# Designing a minibinder against a DUF3168 domain-containing protein

The target was a DUF3168 domain-containing protein: MFPYAPKVVRDYLAAQTGIRVSGDVPTNRPNPLITVSSVPIGPELEGVKQRILSKRRLIIQCWNTSEVTAGELAEQVRDLLLQAPYEHIGIRRVNIVGEPAKWNEPVTGSPRFQLTVDVLLRAT

The starting binder: SREMRMKRELQRRYPYSPPEFFIYGYEMARRYGERALRAVEKAAKDGEYSPSFARVGREFLEMLS

This is the structural model for those sequences.
Amino acid sequence: MFPYAPKVVRDYLAAQTGIRVSGDVPTNRPNPLITVSSVPIGPELEGVKQRILSKRRLIIQCWNTSEVTAGELAEQVRDLLLQAPYEHIGIRRVNIVGEPAKWNEPVTGSPRFQLTVDVLLRAT
Amino acid sequence: SREMRMKRELQRRYPYSPPEFFIYGYEMARRYGERALRAVEKAAKDGEYSPSFARVGREFLEMLS
């Protein structure tokens, strides 16, 4: 059974940073906050086939009180993800698909940076 | 275009969601329909997808039907 990539990555980032990491933005959003979500890749989106595929695309958002601090968090997260395969967790490889970029929340303008990674999980 | 109007409507309703949710959610609903969406909804209950992604995909499917 494959571990769920969002959970594996959330637990890793929380352990490395001490920052709250979640799948969706919680009510009364804290700062700093990291969110890790997956999106399907490929033409078939059946649950069995998704679990057979070890590669997952993750969308990571880094929220903070200012643009500077959100951007710094995003660069820290980028570096931590690139080191994840060396830290003896269920992650074999990380590829940066989208580099950290400013993506302020459109309604309130709240500072947010986003990056996108593909994660190759260990098959067990 | 109709696709762009649908994406803007859902982005307004889900302002915290990553933009990729609207790209991939739209393609999922358009190309694969109900079967894929049910699989994603089930996987979201297990934690593979955020609940908001599953909801966005469902709303696209309803708009397209």

All structures and binding effects described here were predicted by computer, not measured in a laboratory.

Step 1. The starting binder served as the first template, the design to beat. E20->H changed a glutamate in its second helix that lay against target I59 and hydrogen-bonded to target Q114. Applied to this binder, it yielded a looser predicted binder, and the template stayed. The variant could not be placed reliably on the target. A short, stiff histidine may fit this spot less easily than a flexible chain.

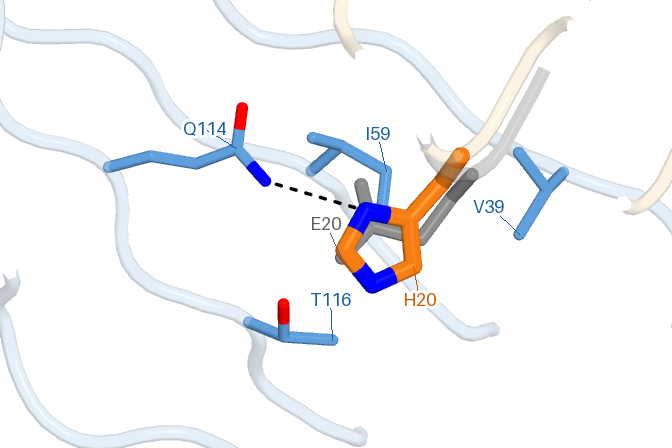
E20->H near target I59 and Q114, with the old side chain in gray, the new one in orange and target residues in blue. Each close-up shows one of several predicted models, with close polar atoms joined by dashes; the text counts only contacts that most of the models share.

Step 2. E48->D/S52->E changed two polar binder residues. E48, in a loop, touched target Y4, made a backbone hydrogen bond to target S38 and formed a salt bridge with target R56. S52, in the fourth helix, hydrogen-bonded to target D24. For this pair, predicted binding was lower, and neither was kept. The binding geometry was uncertain. A glutamate at 52 might be repelled by target D24, though this step could not separate the substitutions.

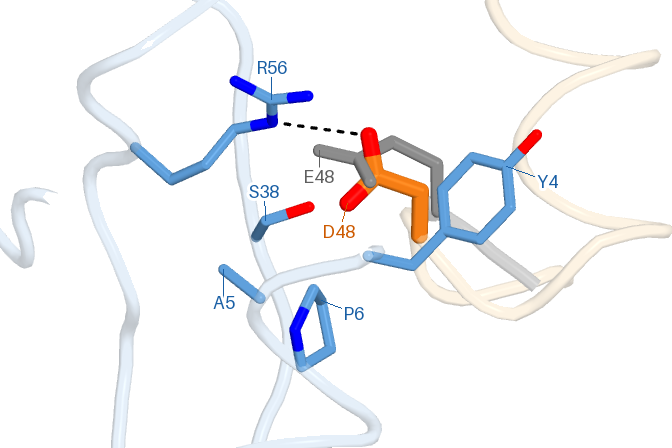
E48->D beside target Y4, S38 and R56.

Step 3. E48->N/P51->N replaced the same glutamate along with a fourth-helix proline that only grazed target D24. The short version: likely worse binding, so the template was unchanged. No dependable complex emerged. Asparagine cannot form a salt bridge with target R56, and losing proline may loosen the start of the helix. Either could have been responsible.

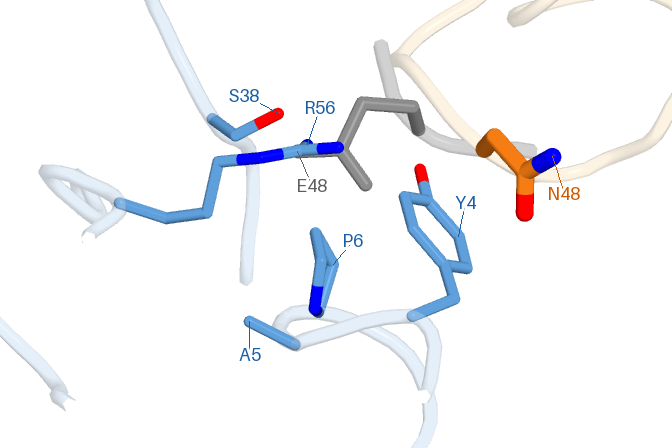
E48->N with target Y4, S38 and R56.

Step 4. Y16->P removed a loop tyrosine that rested against target V25, W63 and E105, its backbone hydrogen-bonded to target R112. With this substitution, the binder was predicted to hold the target about as firmly, and the template was retained. Proline lost the E105 contact but kept the others, including the backbone bond. A compact side chain was apparently enough to meet V25 and W63.

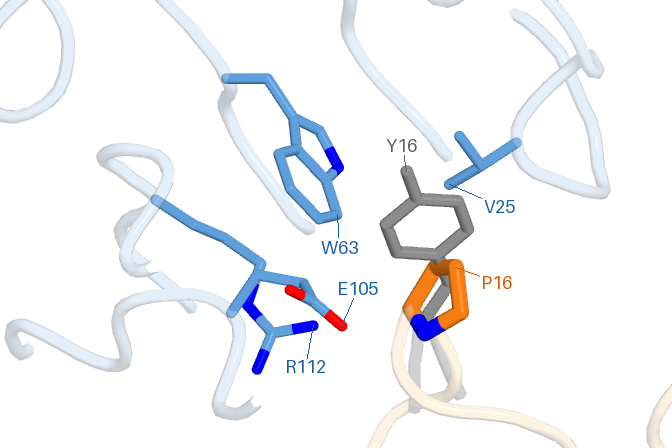
Y16->P among target V25, W63, E105 and R112.

Step 5. F21->M altered a second-helix phenylalanine that sat against the target's strand residues S37 and V39. It yielded a much looser predicted binder and was dropped. The modelling found no convincing bound arrangement. Methionine is also hydrophobic, but its flexible chain probably made a poor substitute for a flat ring lying on a strand.

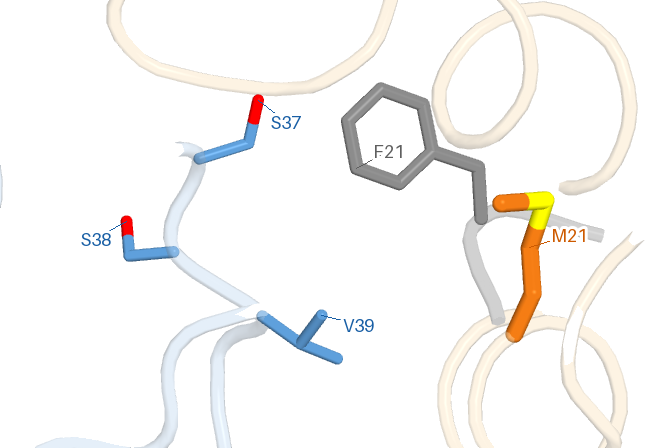
F21->M next to target S37, S38 and V39.

Step 6. F21->W put a larger ring at the same binder position, over target S37 and V39. For this substitution, computed binding was lower, and phenylalanine stayed. The variant's position on the target was unclear. Tryptophan cost less than methionine, suggesting that the site prefers a flat aromatic group but has limited room for one.

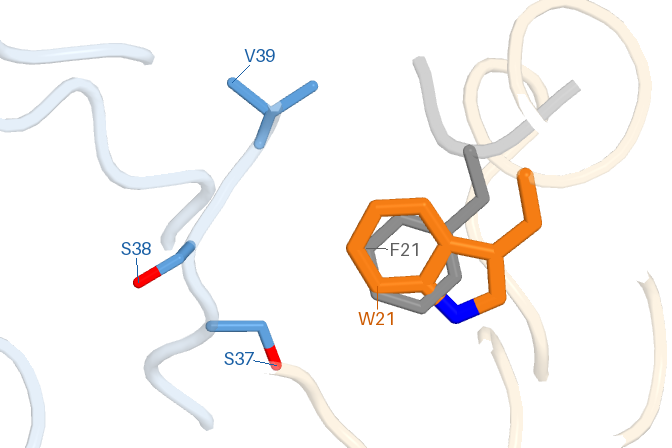
F21->W with target S37, S38 and V39.

Step 7. D46->I/F53->L paired two binder positions. D46, in the third helix, touched and hydrogen-bonded to target Y4, while F53, in the fourth, leaned on target V39 and P40. The short version: likely worse binding, and both were discarded. There was no trustworthy complex to inspect. Isoleucine has no side-chain hydrogen bond to offer and leucine covers less surface than phenylalanine, but the blame could not be divided.

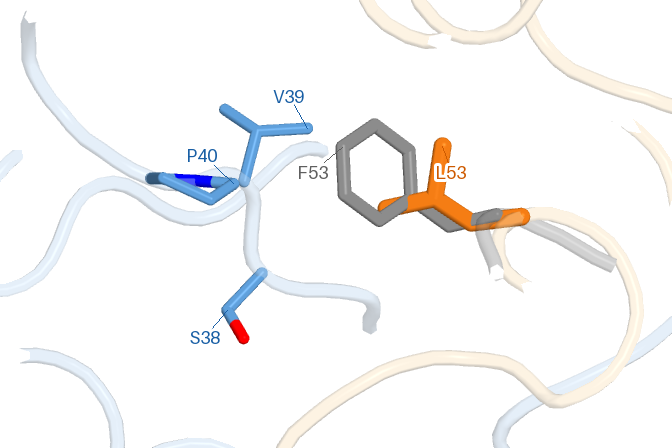
F53->L near target S38, V39 and P40.

Step 8. E48->D returned on its own, shortening the binder's loop residue that met target Y4, S38 and R56. With it, the binder was predicted to hold the target more firmly, and this became the new template. Aspartate kept all of glutamate's contacts, salt bridge included, and added a backbone hydrogen bond with R56, although binder F53 slipped off target V39. The shorter acid may have let the loop settle closer to the target. The result also pointed to S52->E as the liability in step 2.

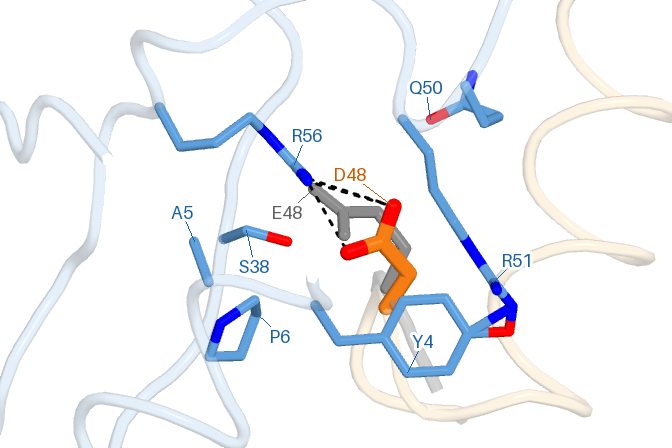
E48->D with surrounding target residues, including Y4, S38 and R56.

Step 9. P18->D/M28->Q made two nonpolar binder residues polar. P18, in the loop before the second helix, nestled against target I59 and Q61, and M28, within that helix, touched target L45. The pair yielded a far looser predicted binder and was set aside. No well-defined complex was obtained. Both substitutions put water-loving groups beside greasy target side chains, so either might have done the damage.

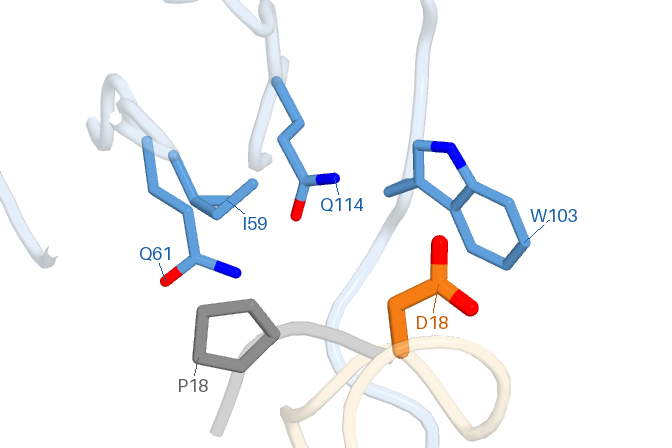
P18->D, overlaid on the template's pose, with target I59, Q61, W103 and Q114.

Step 10. M28->Q was then tried alone, at the binder's contact with L45 on a target helix. For this substitution, predicted binding was much lower, and methionine remained. Again the binder could not be positioned with any certainty. Glutamine is close to methionine in length, so its polarity was the likely problem beside leucine. This was enough to account for step 9, leaving the effect of P18->D unknown.

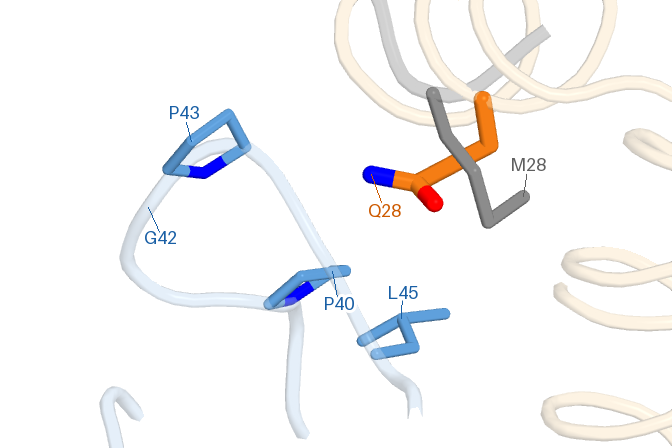
M28->Q near target P40, P43 and L45.

Step 11. P15->D replaced a binder loop proline that touched V107 in a target loop. The short version: likely much worse binding, and the template stood. The bound structure was too uncertain to read. Aspartate would bring a negative charge next to hydrophobic V107 and near the target's acidic E105, and it would also free a backbone that proline had restrained.

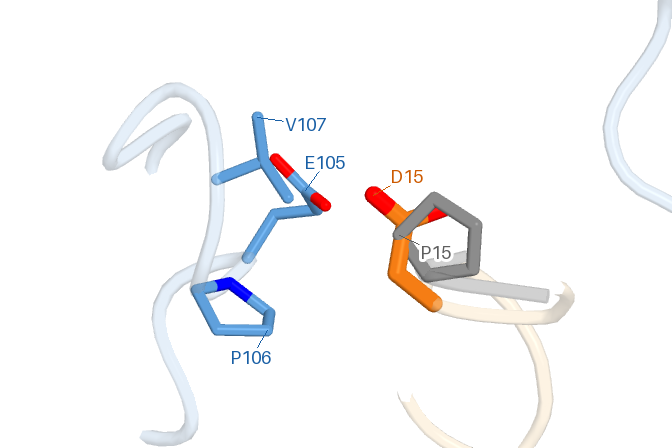
P15->D beside target E105, P106 and V107.

Step 12. Y49->F removed just the hydroxyl from a binder loop tyrosine. In this template, its ring lay along target S38, V39 and P40, and it hydrogen-bonded to target E44. With the substitution, the binder was predicted to hold the target far less firmly, so tyrosine was kept. No credible placement was found. The hydroxyl seemed to matter, though perhaps not through one particular bond, since in the starting design Y49 had bonded to target Q50 instead.

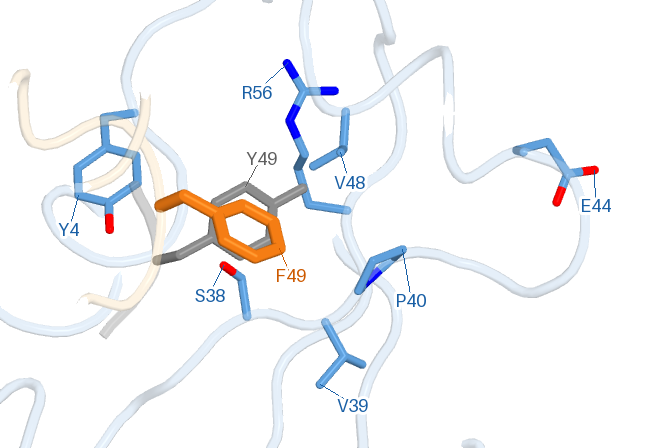
Y49->F with nearby target residues, including S38, V39, P40 and E44.

Step 13. Y16->W/P19->M enlarged two binder residues. Y16 contacted target V25, W63, E105 and R112, and P19, at the start of the second helix, rested on target W103. Together they yielded a much looser predicted binder, and neither went forward. The complex was poorly defined. Tryptophan may have crowded its site, or methionine may have lost the snug fit that proline makes against an aromatic ring.

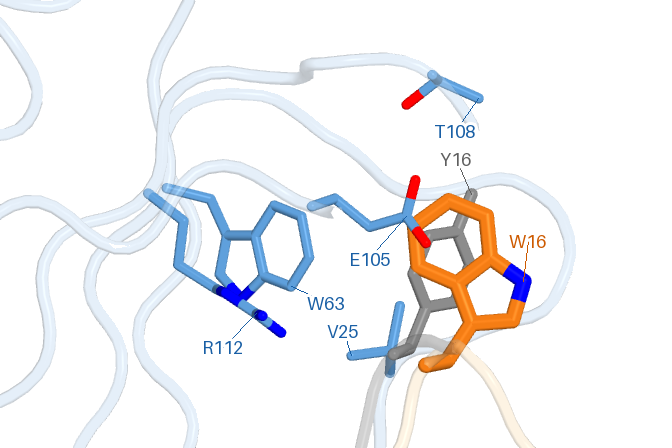
Y16->W near target V25, W63, E105 and R112.

Step 14. S17->L changed a binder loop serine that made only glancing contact with target Q61 and R112. For this substitution, computed binding was far lower, and it was rejected. The variant had no reliable bound position, and such faint contacts did not explain the loss. One possibility is that a small polar residue helps shape the turn into the second helix.

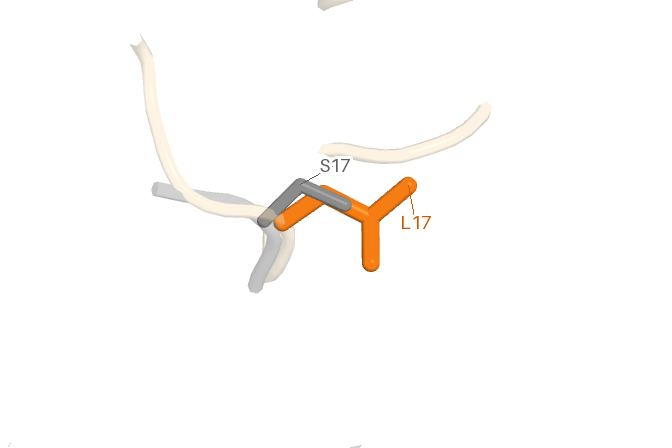
S17->L, with no target residue close enough to be drawn.

Step 15. Y16->T/A36->T introduced two threonines into the binder. One replaced the tyrosine against target V25, W63 and E105, and the other a third-helix alanine that just brushed target V48. The short version: likely better binding, and the pair entered the template. T16 kept V25, W63 and the backbone bond to target R112, while binder P15 took over contact with E105. T36 lightly touched target L45. A smaller residue at 16 may have let the loop reseat, but neither substitution was tested alone.

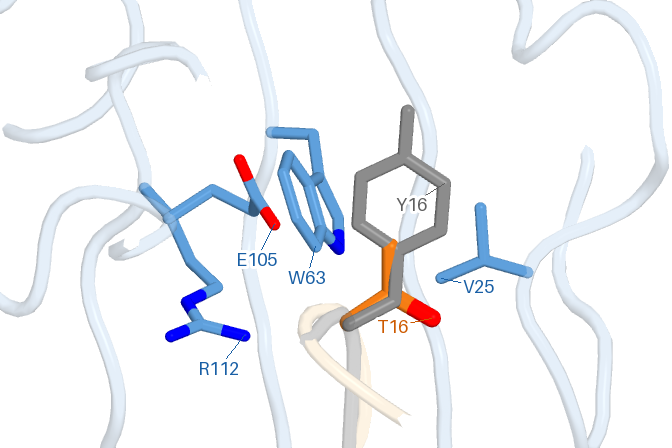
Y16->T among target V25, W63, E105 and R112.

Step 16. Y49->L swapped the binder's ring along target S38, V39 and P40 for a branched side chain. With it, the binder was predicted to hold the target much less firmly, and the template was left alone. Leucine reached only P40. Binder F53 regained target V39, but binder D46 lost target Y4 and binder D48 lost its salt bridge to target R56. Together with step 12, this suggested that the whole tyrosine, ring and hydroxyl, helps seat this loop.

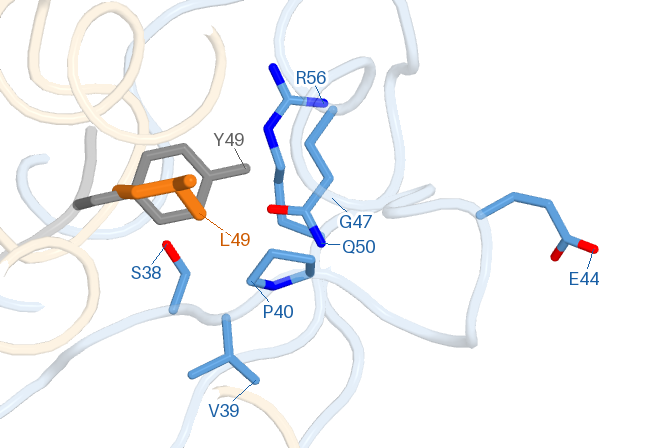
Y49->L with target residues including S38, V39, P40 and R56.

Step 17. E20->K reversed the charge of the second-helix residue that lay against target I59 and hydrogen-bonded to target Q114. Applied to this binder, it yielded a tighter predicted binder and was adopted. K20 lay against both residues and made a backbone hydrogen bond with Q114. New backbone bonds joined binder P15 and S17 to target R112, and binder T16 switched its bond from R112 to target Q61. Binder D46 lost target Y4. Lysine formed no salt bridge, so its long, flexible chain may have mattered more than its charge, which would also fit the histidine result.

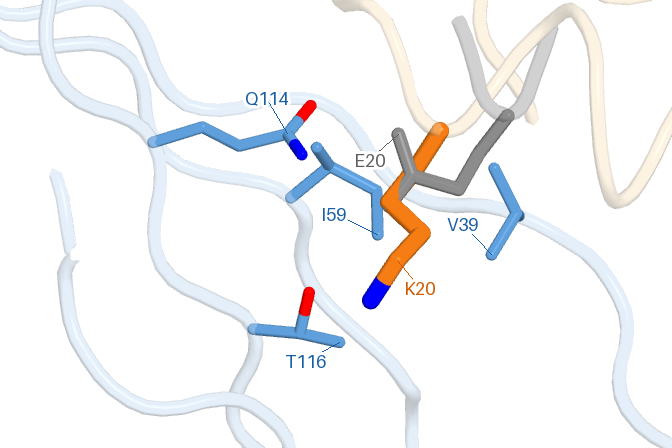
E20->K near target V39, I59, Q114 and T116.

The best design overall carried Y16->T/E20->K/A36->T/E48->D. It was predicted to bind far better than the starting binder, with a confidently modelled interface.

Its sequence: SREMRMKRELQRRYPTSPPKFFIYGYEMARRYGERTLRAVEKAAKDGDYSPSFARVGREFLEMLS

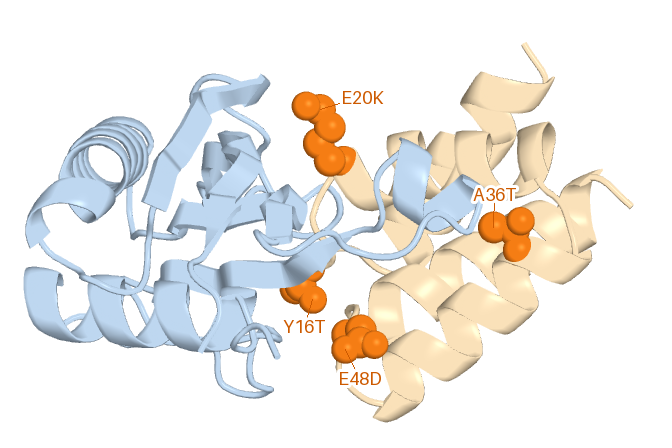
The whole final complex, with the target in pale blue, the binder in pale orange and the side chains that differ from the start as orange spheres.

For this target, the predictions favored nonpolar and aromatic side chains laid across its strands. Binder F21 covered target S37, V39 and I59, while binder Y49 and F53 met target V39 and P40. Position 21 did best as phenylalanine and position 49 as tyrosine, and even close relatives fared worse. Binder Y24, never varied, touched target V39 and I59 and hydrogen-bonded to target R57. Target L45 was met by binder M28, Y32 and T36, with position 28 favoring a nonpolar side chain.

The predictions also favored compact residues from binder position 15 to 19. These fitted against target V25, I59, W63, W103 and V107 and made backbone hydrogen bonds with target Q61 and R112. Position 16 accepted proline or threonine, and lysine suited position 20, beside target I59 and Q114. Aspartate was preferred at 48, although the final model retained only its backbone bond to target S38, without the salt bridge.

The changes to avoid, by these predictions, were an acid at binder position 15 or 52, leucine at 17, histidine at 20, glutamine at 28, and the tested replacements for F21 and Y49.